# Fitting a minibinder to a Nocardia NTF2 family protein

A site that mixes greasy side chains with charges and exposed backbone poses an awkward chemical problem. Covering nonpolar surface usually pays, but every polar group covered along the way gives up water and needs something in return. The target here, a nuclear transport factor 2 family protein from Nocardia, presented such a surface to a 74-residue minibinder.

Target sequence: MNYGKAVTAAEAYLKAIDGDDPQRVVDLFADEFTWEDPVGSEPLSDKTVLHQRYASAAGGIRVIQSGPIRGSHGNAAAAPFEFELRLEALGGPKRVRVVNIFTVNDAGLITSMKAYWSPEDIQDI

Starting binder: SKIDEEVKENGYTLRVLGAEPKGNRLVIKAEFKGKEYIQSVPKPPSESDSPEDIRRLALKAGPDINWALSNFIQ

Modelled complex:
Amino acid sequence: MNYGKAVTAAEAYLKAIDGDDPQRVVDLFADEFTWEDPVGSEPLSDKTVLHQRYASAAGGIRVIQSGPIRGSHGNAAAAPFEFELRLEALGGPKRVRVVNIFTVNDAGLITSMKAYWSPEDIQDI
Amino acid sequence: SKIDEEVKENGYTLRVLGAEPKGNRLVIKAEFKGKEYIQSVPKPPSESDSPEDIRRLALKAGPDINWALSNFIQ
């Protein structure tokens, strides 16, 4: 029974990306996973590459939860939130409204993350 | 160190122009859609400052810089 495990994983993910430790993010993922952010882009499935992605943004992400994380029957949860991204290359901070869909395995590790957002969801702040 | 290599991902091209170590960070200069950008990334303490290692680390970070620029400045 995976009920509730996907919500727990989504909560841990939002806390982890709000911090400065990319390994905390990577540790939430199963050995076999997909990370697609935004949906429609080339997905990541290698933990070393995922670690590098979050290391590159370390310290530049702040998370605002914009609604409750919703689980359902089965192994998935939907997490609405916003994040602020501060990277030197972007010139000024960005704020993005997003919904992530997580799926987990029986151990509660993320097997799929899909982040839904598009250019209309980005604000310069 | 001078670098002049393209990183292509999701239909976008980023050119890594150079990189310099600064303490525990690597400061990377890149060109994207005709403009220059600067981004620093963490440099692991286990990695040397040799030109070969600096080049490898900069190119490894290229896809992450491409991801950021292609999604947020288009």

All structures and outcomes below were computed, with no affinity ever measured. Each mutant was built on the best design so far, which I call the reference, and compared with it. Changes always refer to the binder, and target residues are labelled as such.

## 1. S40→F, A61→V, F72→I

This mutant was predicted to bind far less avidly than the reference, and the changes were dropped. F72, on the binder's helix, had nestled among target F83, L85, L90, K94, V96, W117 and I122. S40, on strand 4, had hydrogen-bonded to target E88, while helical A61 only grazed target Q52. The mutant could not be placed reliably. Losing the ring or the serine hydroxyl could have hurt, but neither was isolated.

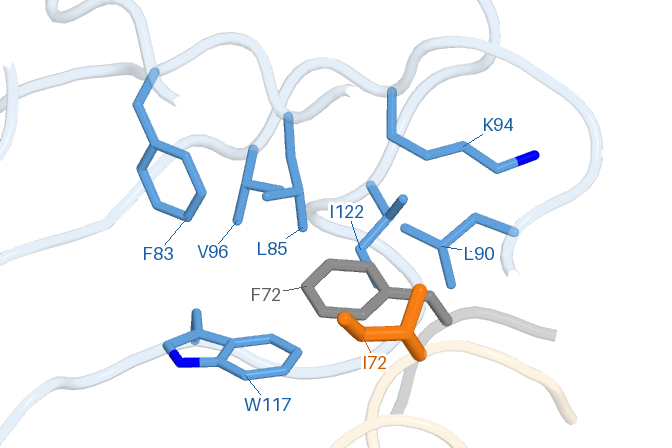
F72→I, with the old side chain in gray, the new one in orange, and target residues including F83, L85, L90 and W117 in blue. Throughout, dashed lines are the polar contacts of just the one model drawn; some don't hold up in repeat predictions, and the text doesn't count them.

## 2. L69→D

When L69→D was introduced, the predicted complex was far weaker. L69, on the helix, had rested against target A89, and no trustworthy binding arrangement emerged with aspartate. A carboxylate is costly to strip of water, and an alanine methyl group offers it no compensation, which probably explains the loss.

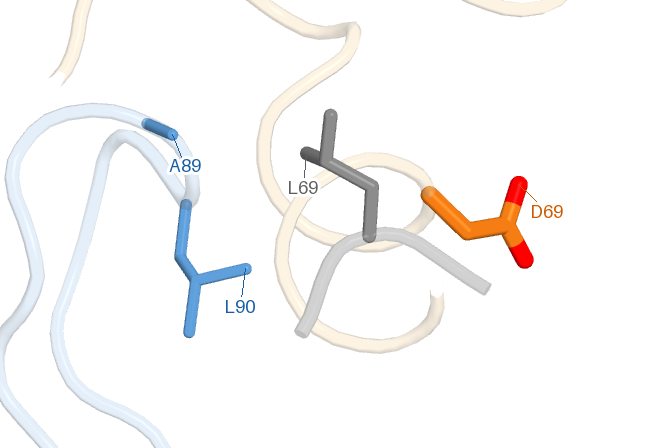
L69→D beside target A89 and L90, with the mutant laid onto the reference pose.

## 3. I38→M, A61→G, F72→Y

Versus the reference, this mutant was predicted to be a much weaker binder, and its position on the target was uncertain. I38, on strand 4, had shared a backbone hydrogen bond with target A89. Tyrosine may have pushed a hydroxyl into the greasy surroundings of F72, and glycine at 61 may have loosened the helix. The three effects could not be separated.

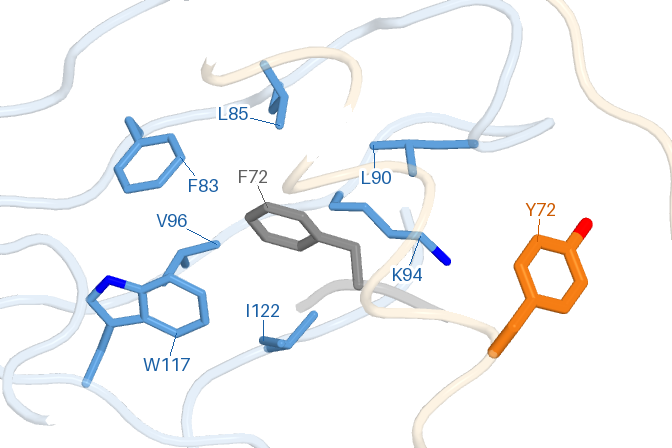
F72→Y overlaid on the reference pose, among target residues including F83, V96, W117 and I122.

## 4. P63→K

The computed effect of P63→K on binding was favorable, and this mutant became the reference. Proline and lysine at this helical position both only brushed target R53, although Q39 on strand 4 gained contact with target E88. Replacing proline might have let the helix adjust, but the local contacts did not explain the gain.

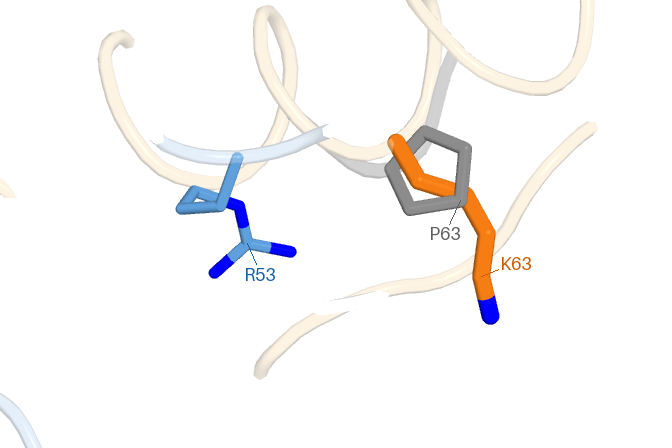
P63→K next to target R53.

## 5. I38→N, Q39→Y, K63→T

These changes greatly weakened predicted affinity, leaving no dependable model of the complex. Q39 had lain along target L87, E88 and A89, hydrogen-bonding to the backbone of the latter two, a pattern tyrosine would struggle to copy. Asparagine also suits a strand less well than isoleucine, and threonine is a mediocre helix former, so any of the changes could have contributed.

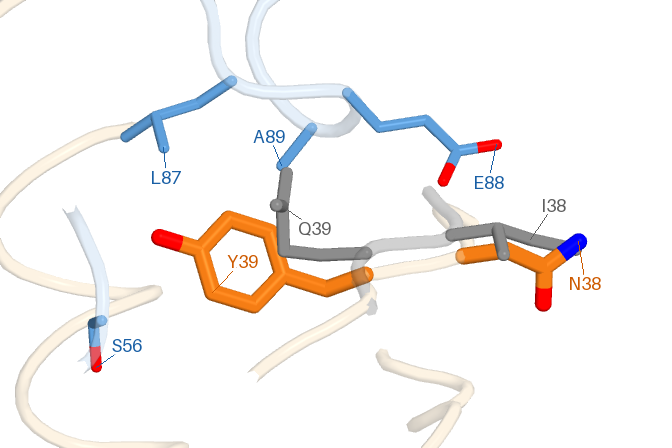
Q39→Y and I38→N with target S56, L87, E88 and A89.

## 6. L69→I

With L69→I adopted, the target was expected to be held more weakly, so leucine stayed. Isoleucine still reached target A89, but F72 lost its contact with target K94. Branching close to the backbone may have nudged this end of the helix. Together with the aspartate result, this suggested that position 69 needed the shape of leucine as well as its greasiness.

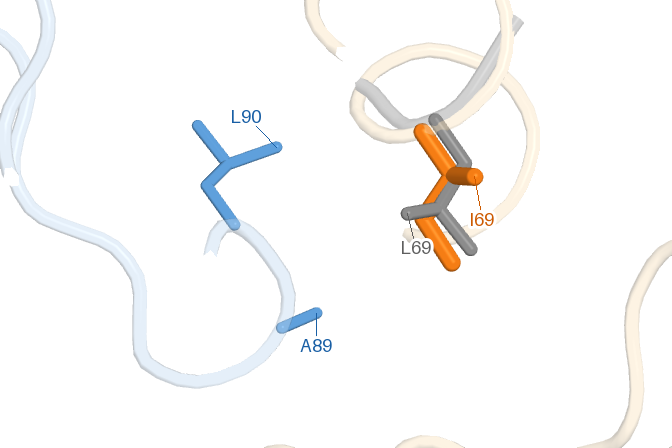
L69→I beside target A89 and L90.

## 7. Q74→V

The Q74→V mutant was predicted to bind far less avidly than the reference, and it found no convincing placement. Q74, the binder's last residue, had made only glancing contact with target P119. So little contact did not account for so large a loss.

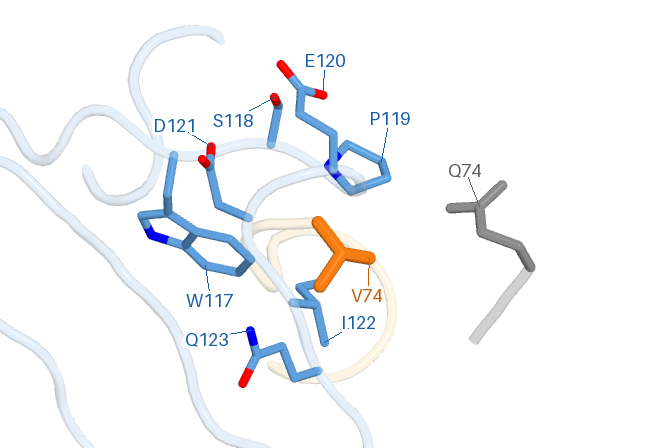
Q74→V laid onto the reference pose, near the target stretch from W117 to Q123.

## 8. E9→R, K60→E, D64→Y

When these changes were introduced, the modelled complex was weaker. E9, on strand 1, had sat near the like charge of target E42 but formed a salt bridge with target R53. Arginine instead contacted target E42 and L44 and hydrogen-bonded to the E42 backbone. On the helix, position 60 stayed against target Q52 despite its reversed charge.

D64, also helical, had hydrogen-bonded to target Q52 and S56 and paired with target R53. Tyrosine traded those bonds for packing against target R53, S56, A57 and L87, while N71 lost contact with target P38. With so much exchanged at once, no single change could be blamed.

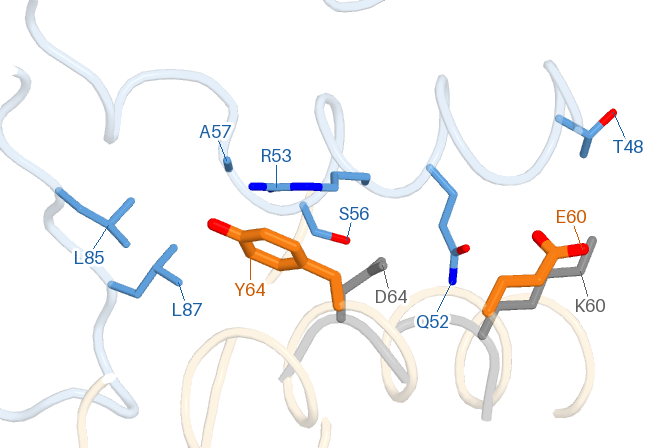
D64→Y and K60→E with target residues including Q52, R53, S56, A57 and L87.

## 9. D64→F

Versus the reference, D64→F was predicted to be the stronger binder, and it was carried forward. Phenylalanine gave up the aspartate's hydrogen bonds and salt bridge and lay against target R53, S56, A57 and L87. On strand 4, P42 gained contact with target A58, and S40 lost a backbone hydrogen bond to target E88.

Covering nonpolar surface was probably worth more than polar bonds that had to compete with water. Tyrosine had reached the same residues in mutant 8, so that loss may have come from its hydroxyl or from the accompanying charge reversals.

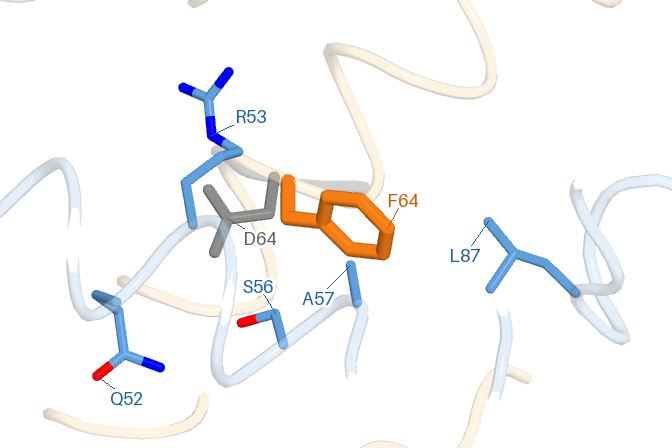
D64→F among target Q52, R53, S56, A57 and L87.

## 10. N10→D

The predicted effect of N10→D on binding was neutral, and the reference stood. Either residue at this loop position touched target S41 and hydrogen-bonded to the backbone of target E42. Their similar shapes apparently mattered more than their different charges.

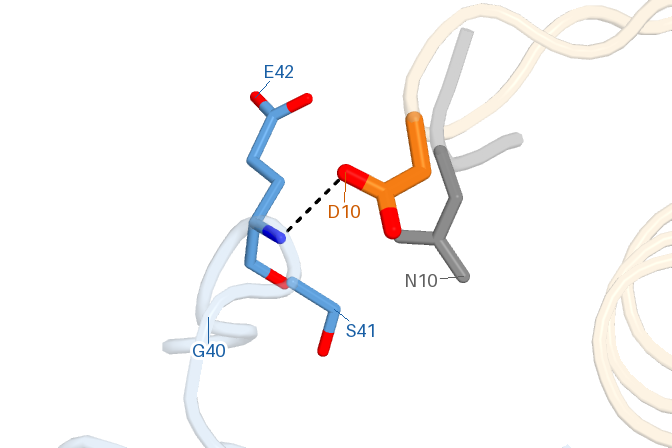
N10→D beside target G40, S41 and E42.

## 11. K60→I, A61→L, A68→L

These helix changes weakened predicted affinity for the target. Position 60 still met target Q52, and 61 still only skimmed target S56. L68 pressed against target L87 and L90, which alanine had hardly reached.

Elsewhere, S40 regained its backbone bond to target E88, and W67 exchanged contact with target W117 for target W35 and D37. P42 lost target A58, and I73 lost target L90. The added bulk seemed to rearrange the interface without improving its fit.

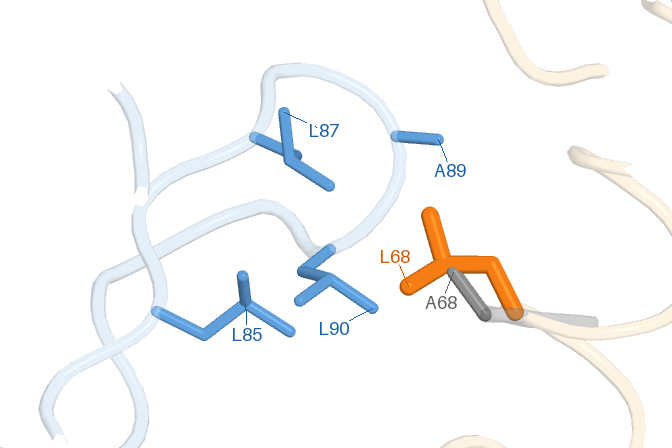
A68→L with target L85, L87, A89 and L90.

## 12. L69→F, N71→G, F72→H

With these changes, the target was expected to be held far more weakly, and no reliable complex emerged. L69 had contacted target A89, N71 had leaned on target P38 and W117, and F72 had occupied the hydrophobic cluster. A bulkier residue at 69, a flexible glycine in the helix and a more polar ring at 72 were all plausible liabilities.

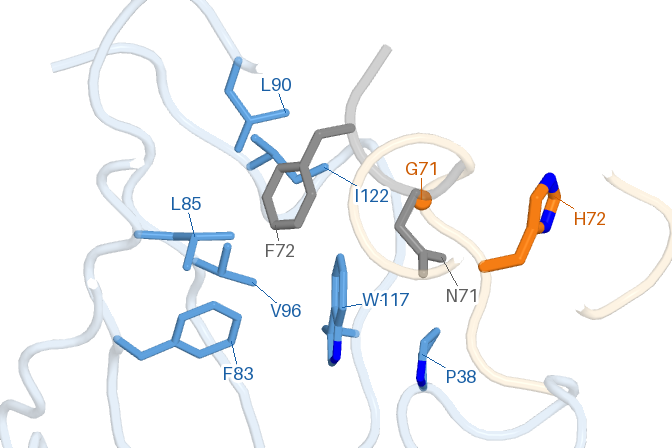
F72→H and N71→G overlaid on the reference pose, with target residues including P38, F83, L90 and W117.

## 13. Q39→Y, F64→Q, N71→F

This mutant was predicted to bind far less avidly than the reference, with its placement unresolved. It removed both the amide that bonded to the backbone of target E88 and A89 and the ring that covered target A57 and L87. Phenylalanine at 71 may also have crowded target P38 and W117, though the individual costs remained unknown.

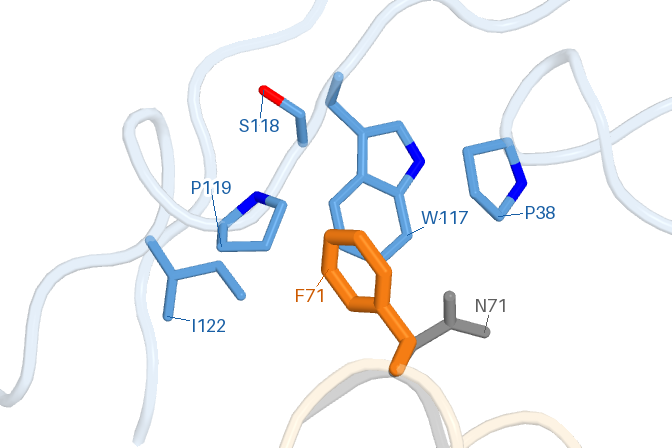
N71→F laid onto the reference pose, near target P38, W117, P119 and I122.

## 14. A68→L

When A68→L was introduced alone, the predicted complex was about as tight as before, and alanine stayed. Leucine again reached target L87 and L90, but I73 lost target L90 and W67 swapped packing against target W117 for target D37. Gains and losses apparently cancelled. This suggested that the decline in mutant 11 involved K60→I or A61→L, alone or in combination with the other changes.

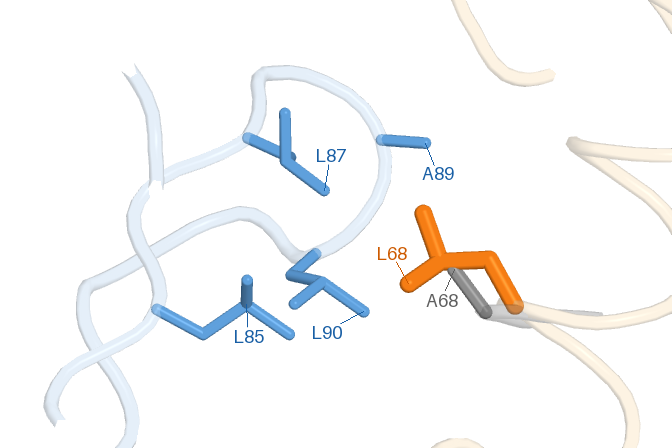
A68→L as a single change, beside target L85, L87, A89 and L90.

## 15. K2→E

Versus the reference, K2→E was predicted to be a roughly equal binder, and it was not kept. Neither residue at this N-terminal loop position made lasting contact with the target, so the charge reversal presumably had little to act on.

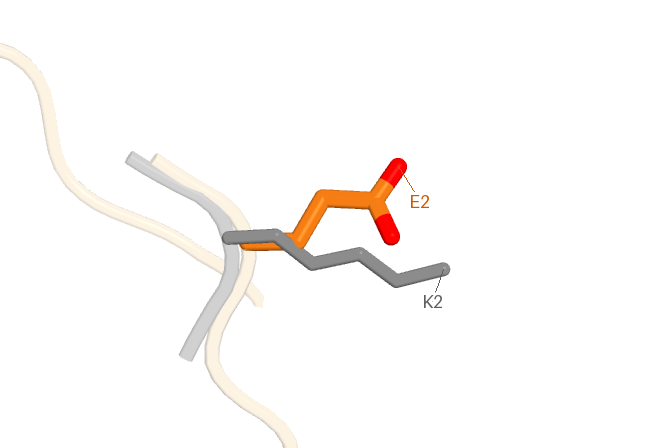
K2→E, with no target residue close enough to draw.

## 16. P42→S, N71→Q, F72→L

The computed effect of these changes was strongly detrimental, and the mutant had no well-defined seat on the target. P42 had met target A58, N71 had met target P38 and W117, and F72 had filled the hydrophobic cluster. Leucine is greasy but lacks the broad face of a ring, which may have mattered, as may the loss of proline's rigidity or the longer amide at 71.

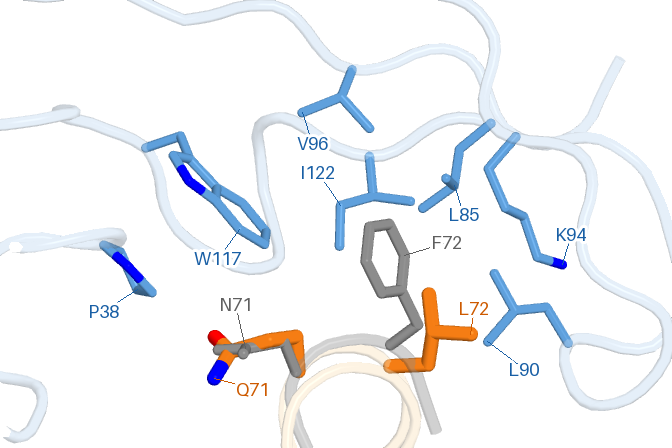
F72→L and N71→Q with target residues including P38, L85, L90 and W117.

## 17. N10→D, K60→R, K63→P

These changes improved predicted affinity, and all three entered the reference. D10 kept its contact with target S41 and its backbone bond to target E42, and now also lay against E42 despite their like charges. R60 met target Q52 as lysine had. K63 had no steady partner by this stage, whereas the restored proline rested on target R53, which F64 no longer contacted.

N10→D had been neutral alone, pointing toward the other changes or the combination. Proline's return after mutant 4 suggested that a residue's value could depend on its neighbors, though its contribution was not isolated here.

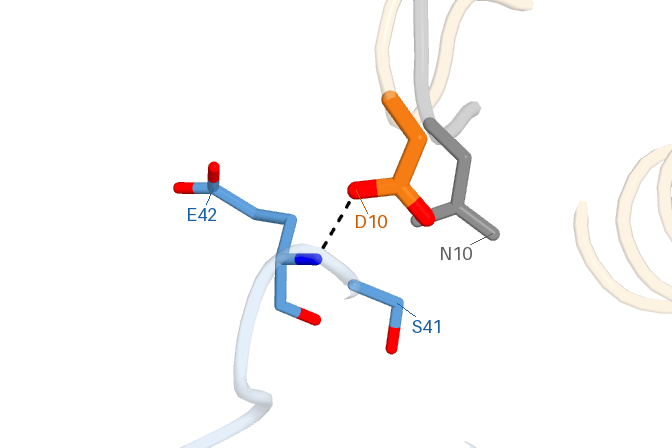
N10→D next to target S41 and E42.

## 18. I38→T

With I38→T, the target was expected to be held about equally tightly, so isoleucine remained. Both residues made the same backbone-to-backbone hydrogen bond with target A89. That bond needs no particular side chain, and threonine, β-branched like isoleucine, probably preserved the strand's shape.

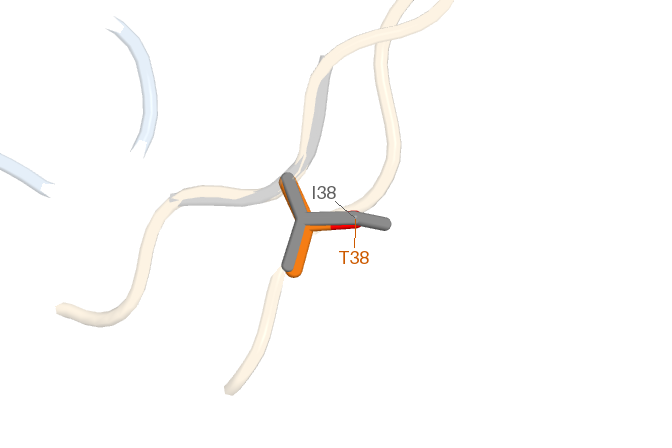
I38→T, with no target residue near enough to be shown.

## What this target wants from a binder

The best design was mutant 17, which differed from the start by N10→D, K60→R and D64→F. It was predicted to bind far better than the starting design, and its interface was modelled with confidence.

Final binder: SKIDEEVKEDGYTLRVLGAEPKGNRLVIKAEFKGKEYIQSVPKPPSESDSPEDIRRLALRAGPFINWALSNFIQ

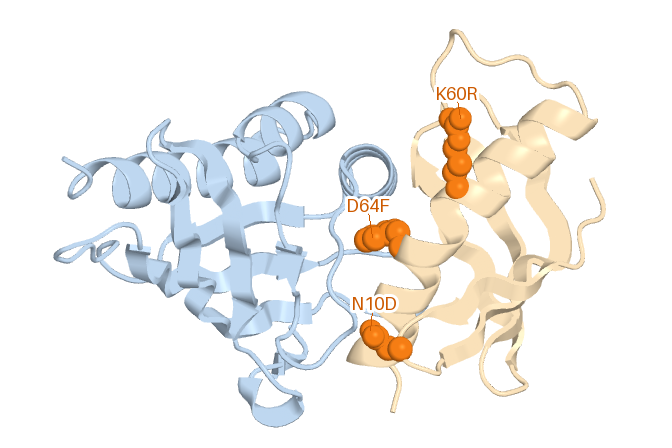
The whole final complex, with the target in pale blue, the binder in pale orange and the side chains that differ from the start as orange spheres.

The predictions favored a helix presenting phenylalanine at 64, against target S56, A57 and L87, and at 72, in the cluster around target F83, L85 and W117. The case for F64 rested on a single change. Every mutant lacking F72 fared far worse, but each carried other changes too. Around these rings, the favored design kept L69 against target A89, W67 and N71 against target W117, and I73 against target L90.

On strand 4, the predictions favored hydrogen-bonding partners for target E88 and A89: the Q39 amide, S40 and the backbone of residue 38, where isoleucine or threonine served. At the rim, E9 paired with target R53, D10 bonded to the backbone of target E42, and R60 and P63 met target Q52 and R53.

The clearest things to avoid were aspartate or isoleucine at 69 and valine at 74, while extra bulk at 68 brought no predicted benefit. Added hydrophobic surface seemed to pay where it reached a new part of the target without displacing the binder's own packing nearby.